The target is a bacterial HNH endonuclease family protein.

Target sequence: MILLHSYLYAGGDQNELFDNDIEIEHIFPKKWQDTNYDGWLYADAESYLERLGNKIPFEKKLNIQAGNGYFGVKKVKYSDSSVYEVKCLGNYYKNDWIKDDIEKREESMIDRLISFFKENL

Starting minibinder: MTTKEKLEELLSGIRKELKEETGGNTKEPFKLLKEKFEKFIKELSPEEKEEIRKRNGMTPEEIVSYVI

Structure prediction before any mutation:
């Protein structure tokens, strides 16, 4: 689902999603307690970690280089991605990735899915 | 009722459920979409399914399965 969503709505040739070593990146990191998690309530951090709005396909090689840290640091490496949606995160307007950002991304994903079905069914 | 009319009714219902039942914070919005669209394609006639397949190069089942 996440891979196909990224393929359908990335706005370019994304055949590389199927041919590369791709991992699922947690934008708000799995090891969030080892990072700066300012702006998060503990319960929300636990709850939102596995939401689809926090997950994105990302090349394994770049993921290792980006690390598991703070979004503002990782986004520098996101800019190198061939995955269009990841590259866009590299240009995200702020350095924080919090609950509201995850919710907004999910709303956008739902709108894209609805539009896709409206166009194709 | 045409296939398009059935679809518009479904989409209206989905948006209503996503906004009103949860106060705007739906806990499993992708599960809701999956369930609604799987039911929709199950109720299509063979003729409606073939029209969708010819138009898109994919069956309705493939379209929903690949995306959700």

Every structure and binding effect described here is a computational prediction, not a measurement.

## Trial 1: F30->V and V64->I

The variant with F30->V and V64->I has a predicted affinity similar to that of the reference (the best design so far, here the starting one). In binder helix 3, F30 lies against target L52, E106, M109, I110 and L113, of which the smaller valine reaches only L52. In helix 5, I64 keeps valine's contact with target F117, and binder V67 picks up target Y7. The broad F30 contact appears dispensable, although the second mutation could be compensating. Neither is kept.

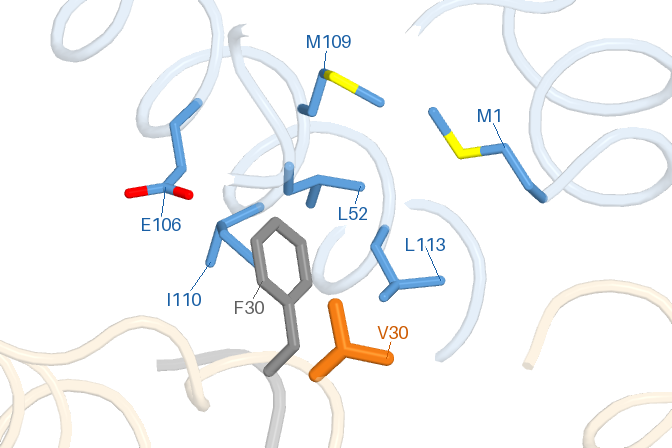
F30->V near target M1, L52, E106, M109, I110 and L113, with the old side chain gray, the new one orange and target residues blue. Only one of the repeated predictions is pictured each time, with dashes for its possible hydrogen bonds; the discussion ignores those that don't recur across predictions.

## Trial 2: Y66->K

Predicted binding improves with Y66->K. The tyrosine, in binder helix 5, only grazes target L4, whereas lysine rests against target Y7 and hydrogen-bonds to it. A flexible chain with a polar tip probably suits this spot because it can both lie along the ring and supply a hydrogen bond. The variant becomes the reference.

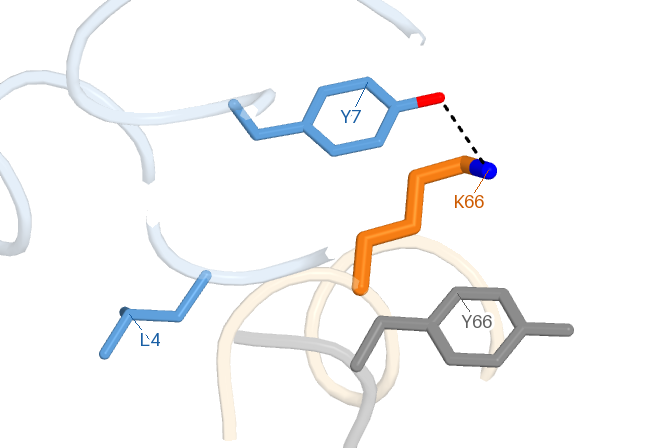
Y66->K with target L4 and Y7.

## Trial 3: V64->E

Under V64->E, the interface is expected to become much weaker. Binder V64 sits against target F117, and with glutamate in its place the complex cannot be modelled with confidence. There are no reliable new contacts to compare, but a plausible cause is the cost of stripping water from a charge beside a hydrophobic ring. Valine stays.

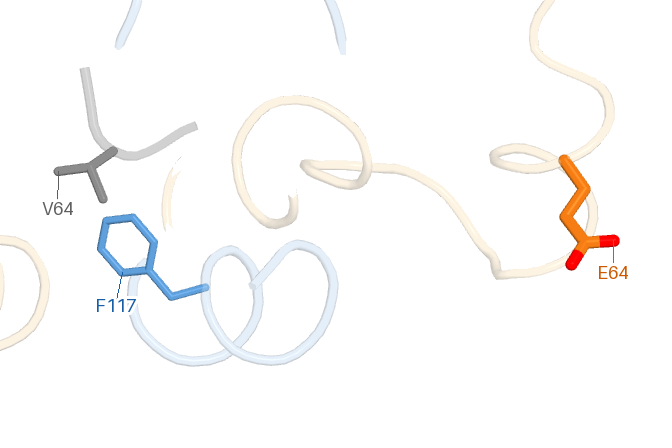
V64->E near target F117, with the variant overlaid on the earlier design's pose.

## Trial 4: I52->V

Modelled binding is preserved under I52->V. In binder helix 4, both side chains touch L121, the target's last residue. Valine is one carbon shorter but still branched and hydrophobic, which seems sufficient here. The reference is unchanged.

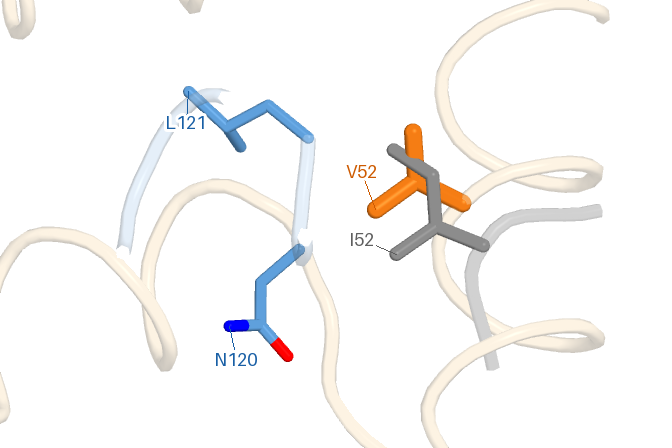
I52->V beside target N120 and L121.

## Trial 5: R15->K and P29->L

Versus the reference, the variant with R15->K and P29->L is predicted to bind far better. In binder helix 2, R15 forms a salt bridge with target D111 and leans on I114. Lysine pairs with both E107 and D111 and lies along E107 and I110. In helix 3, P29 touches target I110, while leucine spans I110 and L52.

The surrounding interface also rearranges. Binder I14 meets target I114, K19 forms a salt bridge with target E107, and G24 makes a backbone hydrogen bond with target L52. Binder E8 loses its salt bridge to target K118, L11 leaves target I114, and F30 leaves target E106. Better charge pairing and wider hydrophobic cover may both contribute, but neither mutation is tested alone. Both enter the reference.

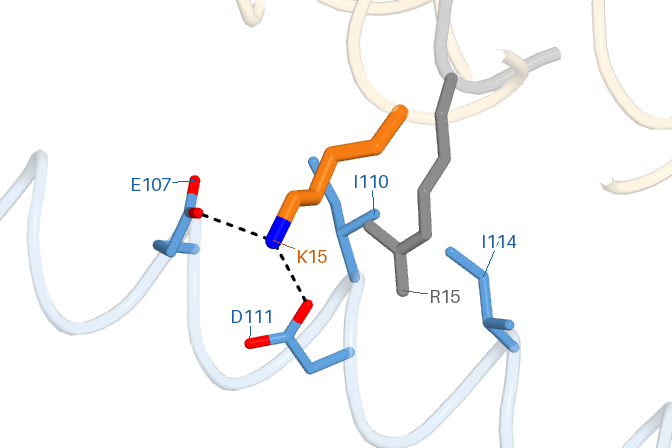
R15->K among target E107, I110, D111 and I114, with the old binder overlaid on the new pose.

## Trial 6: E9->K and G24->R

With E9->K and G24->R, computed affinity is similar to the reference's. Position 9, in binder helix 1, has no consistent target contact with either charge. In a binder loop, arginine gives up G24's backbone hydrogen bond to target L52 and merely brushes R51.

Binder K15 also loses target E107 and gains I114, replacing binder I14 there, while binder L7 and L11 gain target K118 and I114, respectively. These gains may offset the losses. Neither mutation is carried forward.

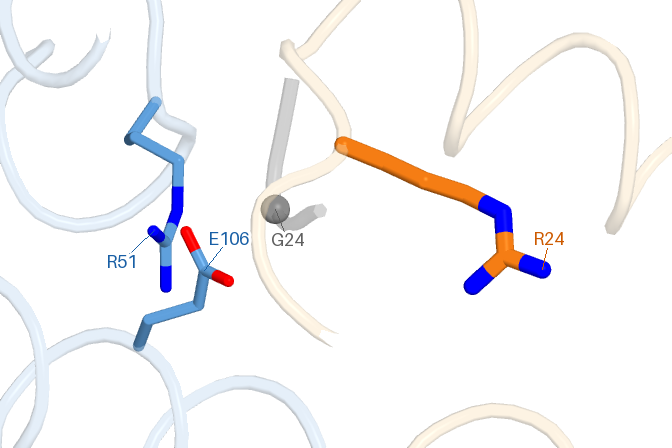
G24->R with target R51 and E106.

## Trial 7: N56->Y and K66->L

Predicted binding worsens sharply with N56->Y and K66->L. In binder helix 4, N56 hydrogen-bonds to the backbone of target N120, and tyrosine keeps only a packing contact with that residue. L66 touches target L3, Y7 and F116, where the reference's lysine touches just Y7, but leucine has no polar tip.

Binder R55 also loses its hydrogen bond to the backbone of target L121, and V67 loses target L113. The wider hydrophobic contact evidently fails to rescue the pair, though this trial alone cannot separate their effects. Both are discarded.

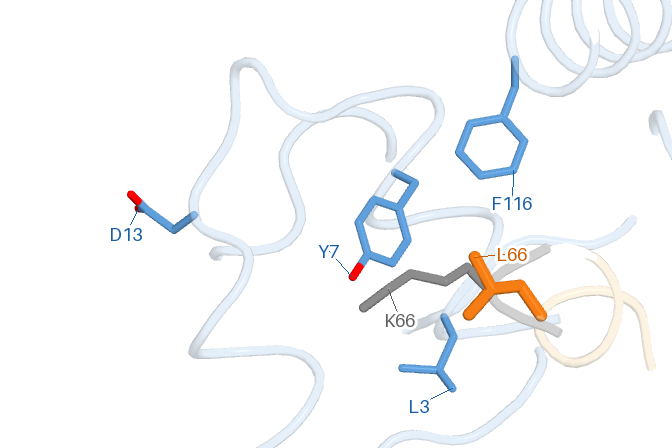
K66->L with target L3, Y7, D13 and F116.

## Trial 8: N56->Y

Under N56->Y alone, the modelled interface becomes neither stronger nor weaker. The ring spreads over target E119, N120 and L121, perhaps making up for the lost hydrogen bond to N120. Binder I52 and R55 both lose their hold on target L121.

Since this is tolerated, the drop in trial 7 probably comes from K66->L or from the combination. The reference keeps N56.

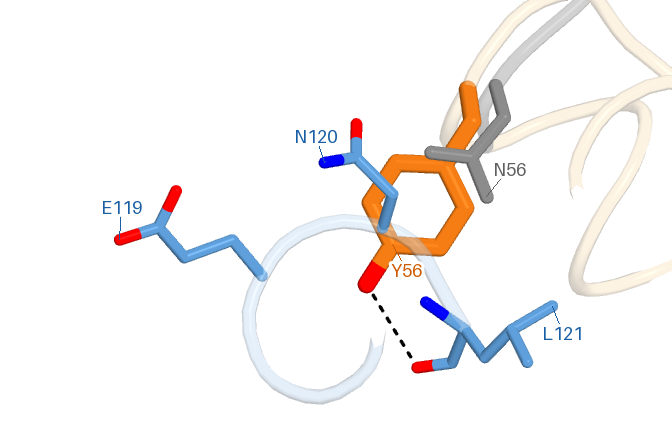
N56->Y against target E119, N120 and L121.

## Trial 9: K19->N

Binding under K19->N is predicted to be preserved. K19, in binder helix 2, forms a salt bridge with target E107, while the shorter, neutral asparagine only skims target R51. Binder L11 and K15 gain target I114, and L18 takes over from L29 on target I110. The salt bridge appears expendable, possibly because binder K15 still pairs with E107. The mutation is not adopted.

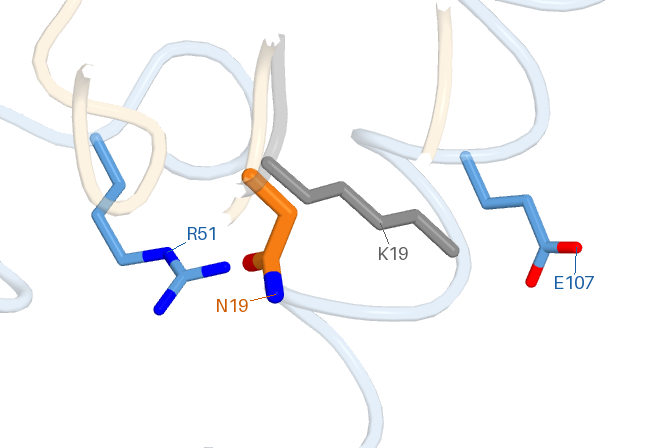
K19->N with target R51 and E107.

## Trial 10: L7->Y

Versus the reference, L7->Y is expected to bind far worse. In binder helix 1, leucine rests on target L121. Tyrosine keeps that contact, reaches target F117 and hydrogen-bonds to its backbone, but binder F40 loses L121. The larger ring may crowd the hydrophobic cluster around the target's C-terminus at a cost that the new bond cannot repay. Leucine stays.

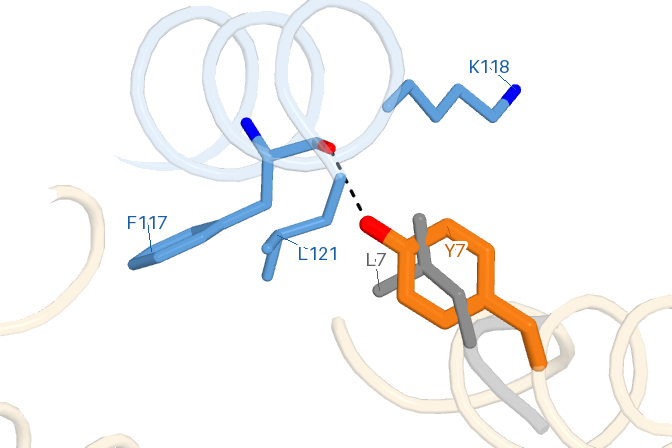
Binder L7->Y beside target F117, K118 and L121.

## Trial 11: F30->M

The F30->M variant has about the same predicted affinity as the reference. Binder F30 by now lies against target M1 and L4, having shifted from its starting site. Methionine finds no stable partner on the target, and binder L11 gains target I114. As in trial 1, the ring seems to contribute little. The reference is unchanged.

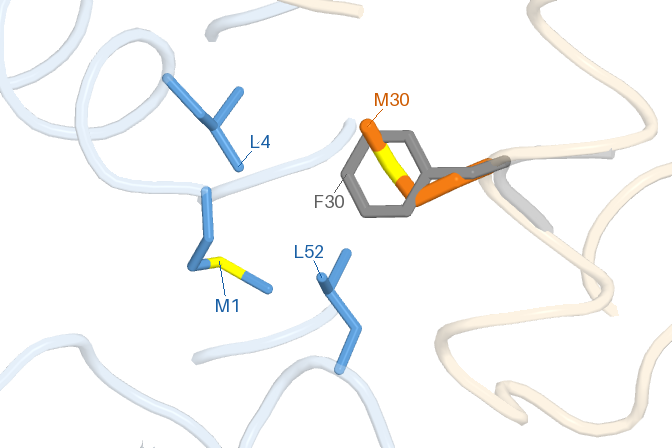
F30->M with target M1, L4 and L52.

## Trial 12: I63->V

Computed binding holds with I63->V. In binder helix 5, isoleucine and valine both contact target F116, N120 and L121. The smaller branched side chain still reaches the same partners, which probably explains the tolerance. The reference retains I63.

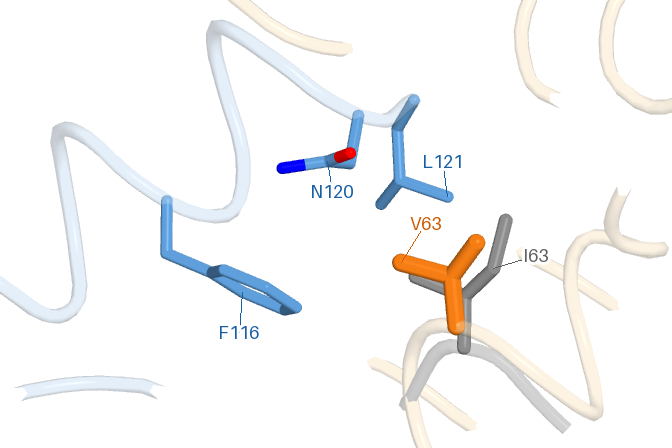
I63->V against target F116, N120 and L121.

## Trial 13: K4->W and K15->F

Under K4->W and K15->F, the interface is predicted to become much weaker. K4, in binder helix 1, hydrogen-bonds to the backbone of target K118 and L121, and K15 pairs with target E107 and D111. The variant yields no trustworthy binding arrangement, so its contacts are unknown. Replacing flexible, positive side chains with bulky neutral rings plausibly removes these polar links and adds crowding, but either mutation could be responsible. Both lysines stay.

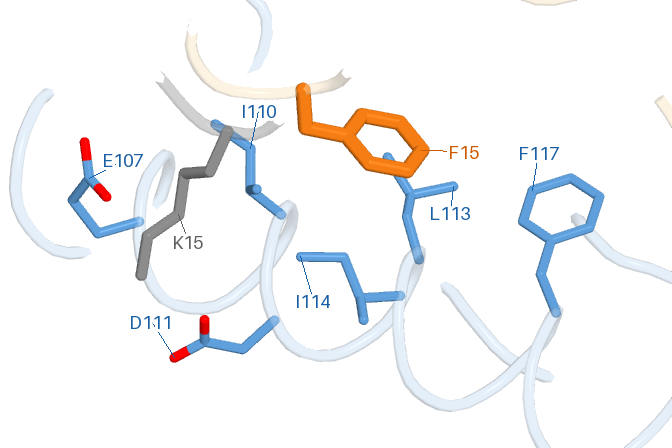
K15->F with target E107, I110, D111, L113, I114 and F117.

## Trial 14: V64->L

Predicted binding is preserved under V64->L. In the current reference, binder V64 makes only glancing contact with target F117 and L121. Leucine settles against F117, but binder I68 loses that ring, and K15 gains target I114. One hydrophobic contact seems to substitute for another. Taken with trials 1 and 3, this suggests that nonpolar character matters more here than exact shape. Leucine is not kept.

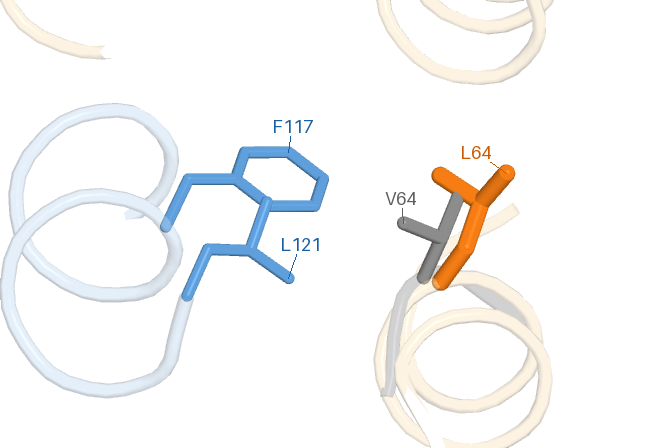
V64->L beside target F117 and L121.

## Trial 15: F30->Y

Versus the reference, F30->Y binds about equally well in the prediction. Tyrosine keeps the contacts with target M1 and L4 and adds a hydrogen bond to the M1 backbone. Binder L11 gains target I114 and V67 gains target L8, while T26 loses target K55. The added bond brings no evident net benefit, consistent with a permissive position. F30 stays.

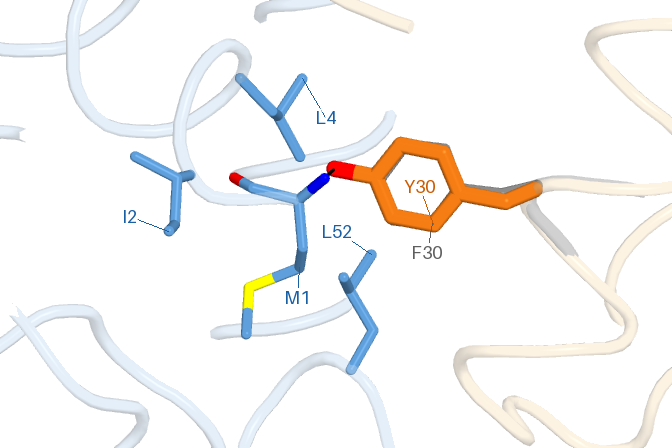
F30->Y with target M1, I2, L4 and L52.

## Trial 16: S65->E

The S65->E variant is similar to the reference in modelled affinity. In binder helix 5, serine and glutamate both sit at the very edge of contact with target L3. The charge can probably remain in water here, unlike at neighbouring position 64. The mutation is not retained.

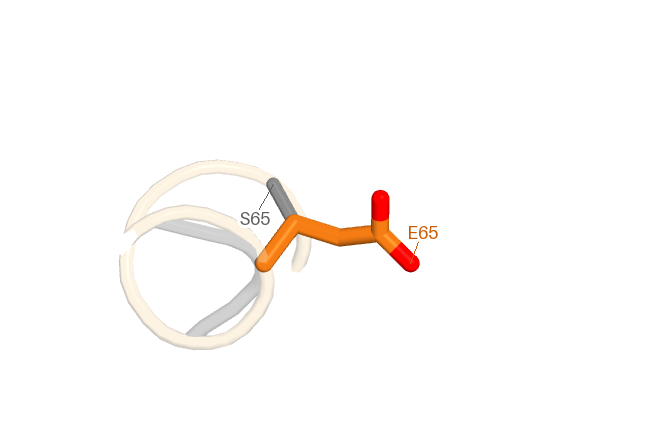
Close-up of S65->E, with no target residue near enough to be drawn.

## The final design and what the target favors

The best design is the variant from trial 5, carrying R15->K, P29->L and Y66->K. It is predicted to bind far better than the starting design, with a confidently modelled interface.

Final sequence: MTTKEKLEELLSGIKKELKEETGGNTKELFKLLKEKFEKFIKELSPEEKEEIRKRNGMTPEEIVSKVI

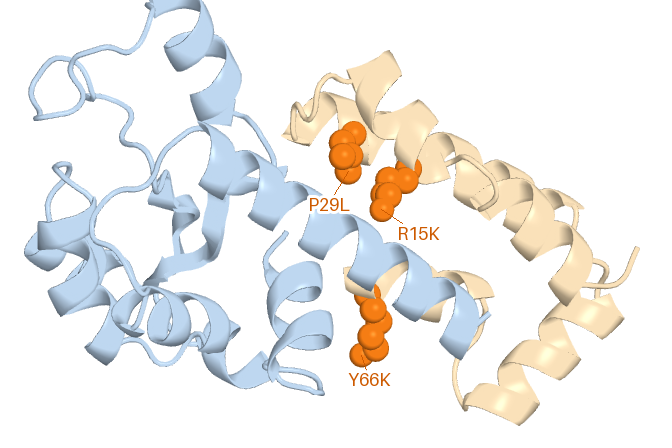
The final complex, with the target pale blue, the binder pale orange and the side chains that differ from the start shown as orange spheres.

The predictions favor hydrophobic cover for the target's C-terminal region. Binder L7, F37, F40, I52 and I63 surround target L121, while F37, V67 and I68 meet target F117. Position 7 does better with leucine than tyrosine, positions 52 and 63 accept valine, and position 64 suits a branched nonpolar residue. Binder K4, R55 and N56 hydrogen-bond to the nearby target backbone, although the bonds from 55 and 56 can be traded for packing.

Elsewhere, the predictions favor lysine at binder position 66 against target Y7. They also favor the pair of K15, facing acidic target E107 and D111, and L29, covering target L52 and I110. Binder T26 adds hydrogen bonds to the backbone of target E50 and L52, but is untested. Binder positions 9, 19, 24, 30 and 65 tolerate the substitutions tried, without gain.

The changes to avoid, by these predictions, are glutamate at binder position 64, tyrosine at 7, aromatic rings at 4 and 15 together, and leucine at 66, at least alongside Y56. Extra contacts alone are a poor guide, since L7->Y and K66->L each reach more of the target in variants predicted to bind far worse.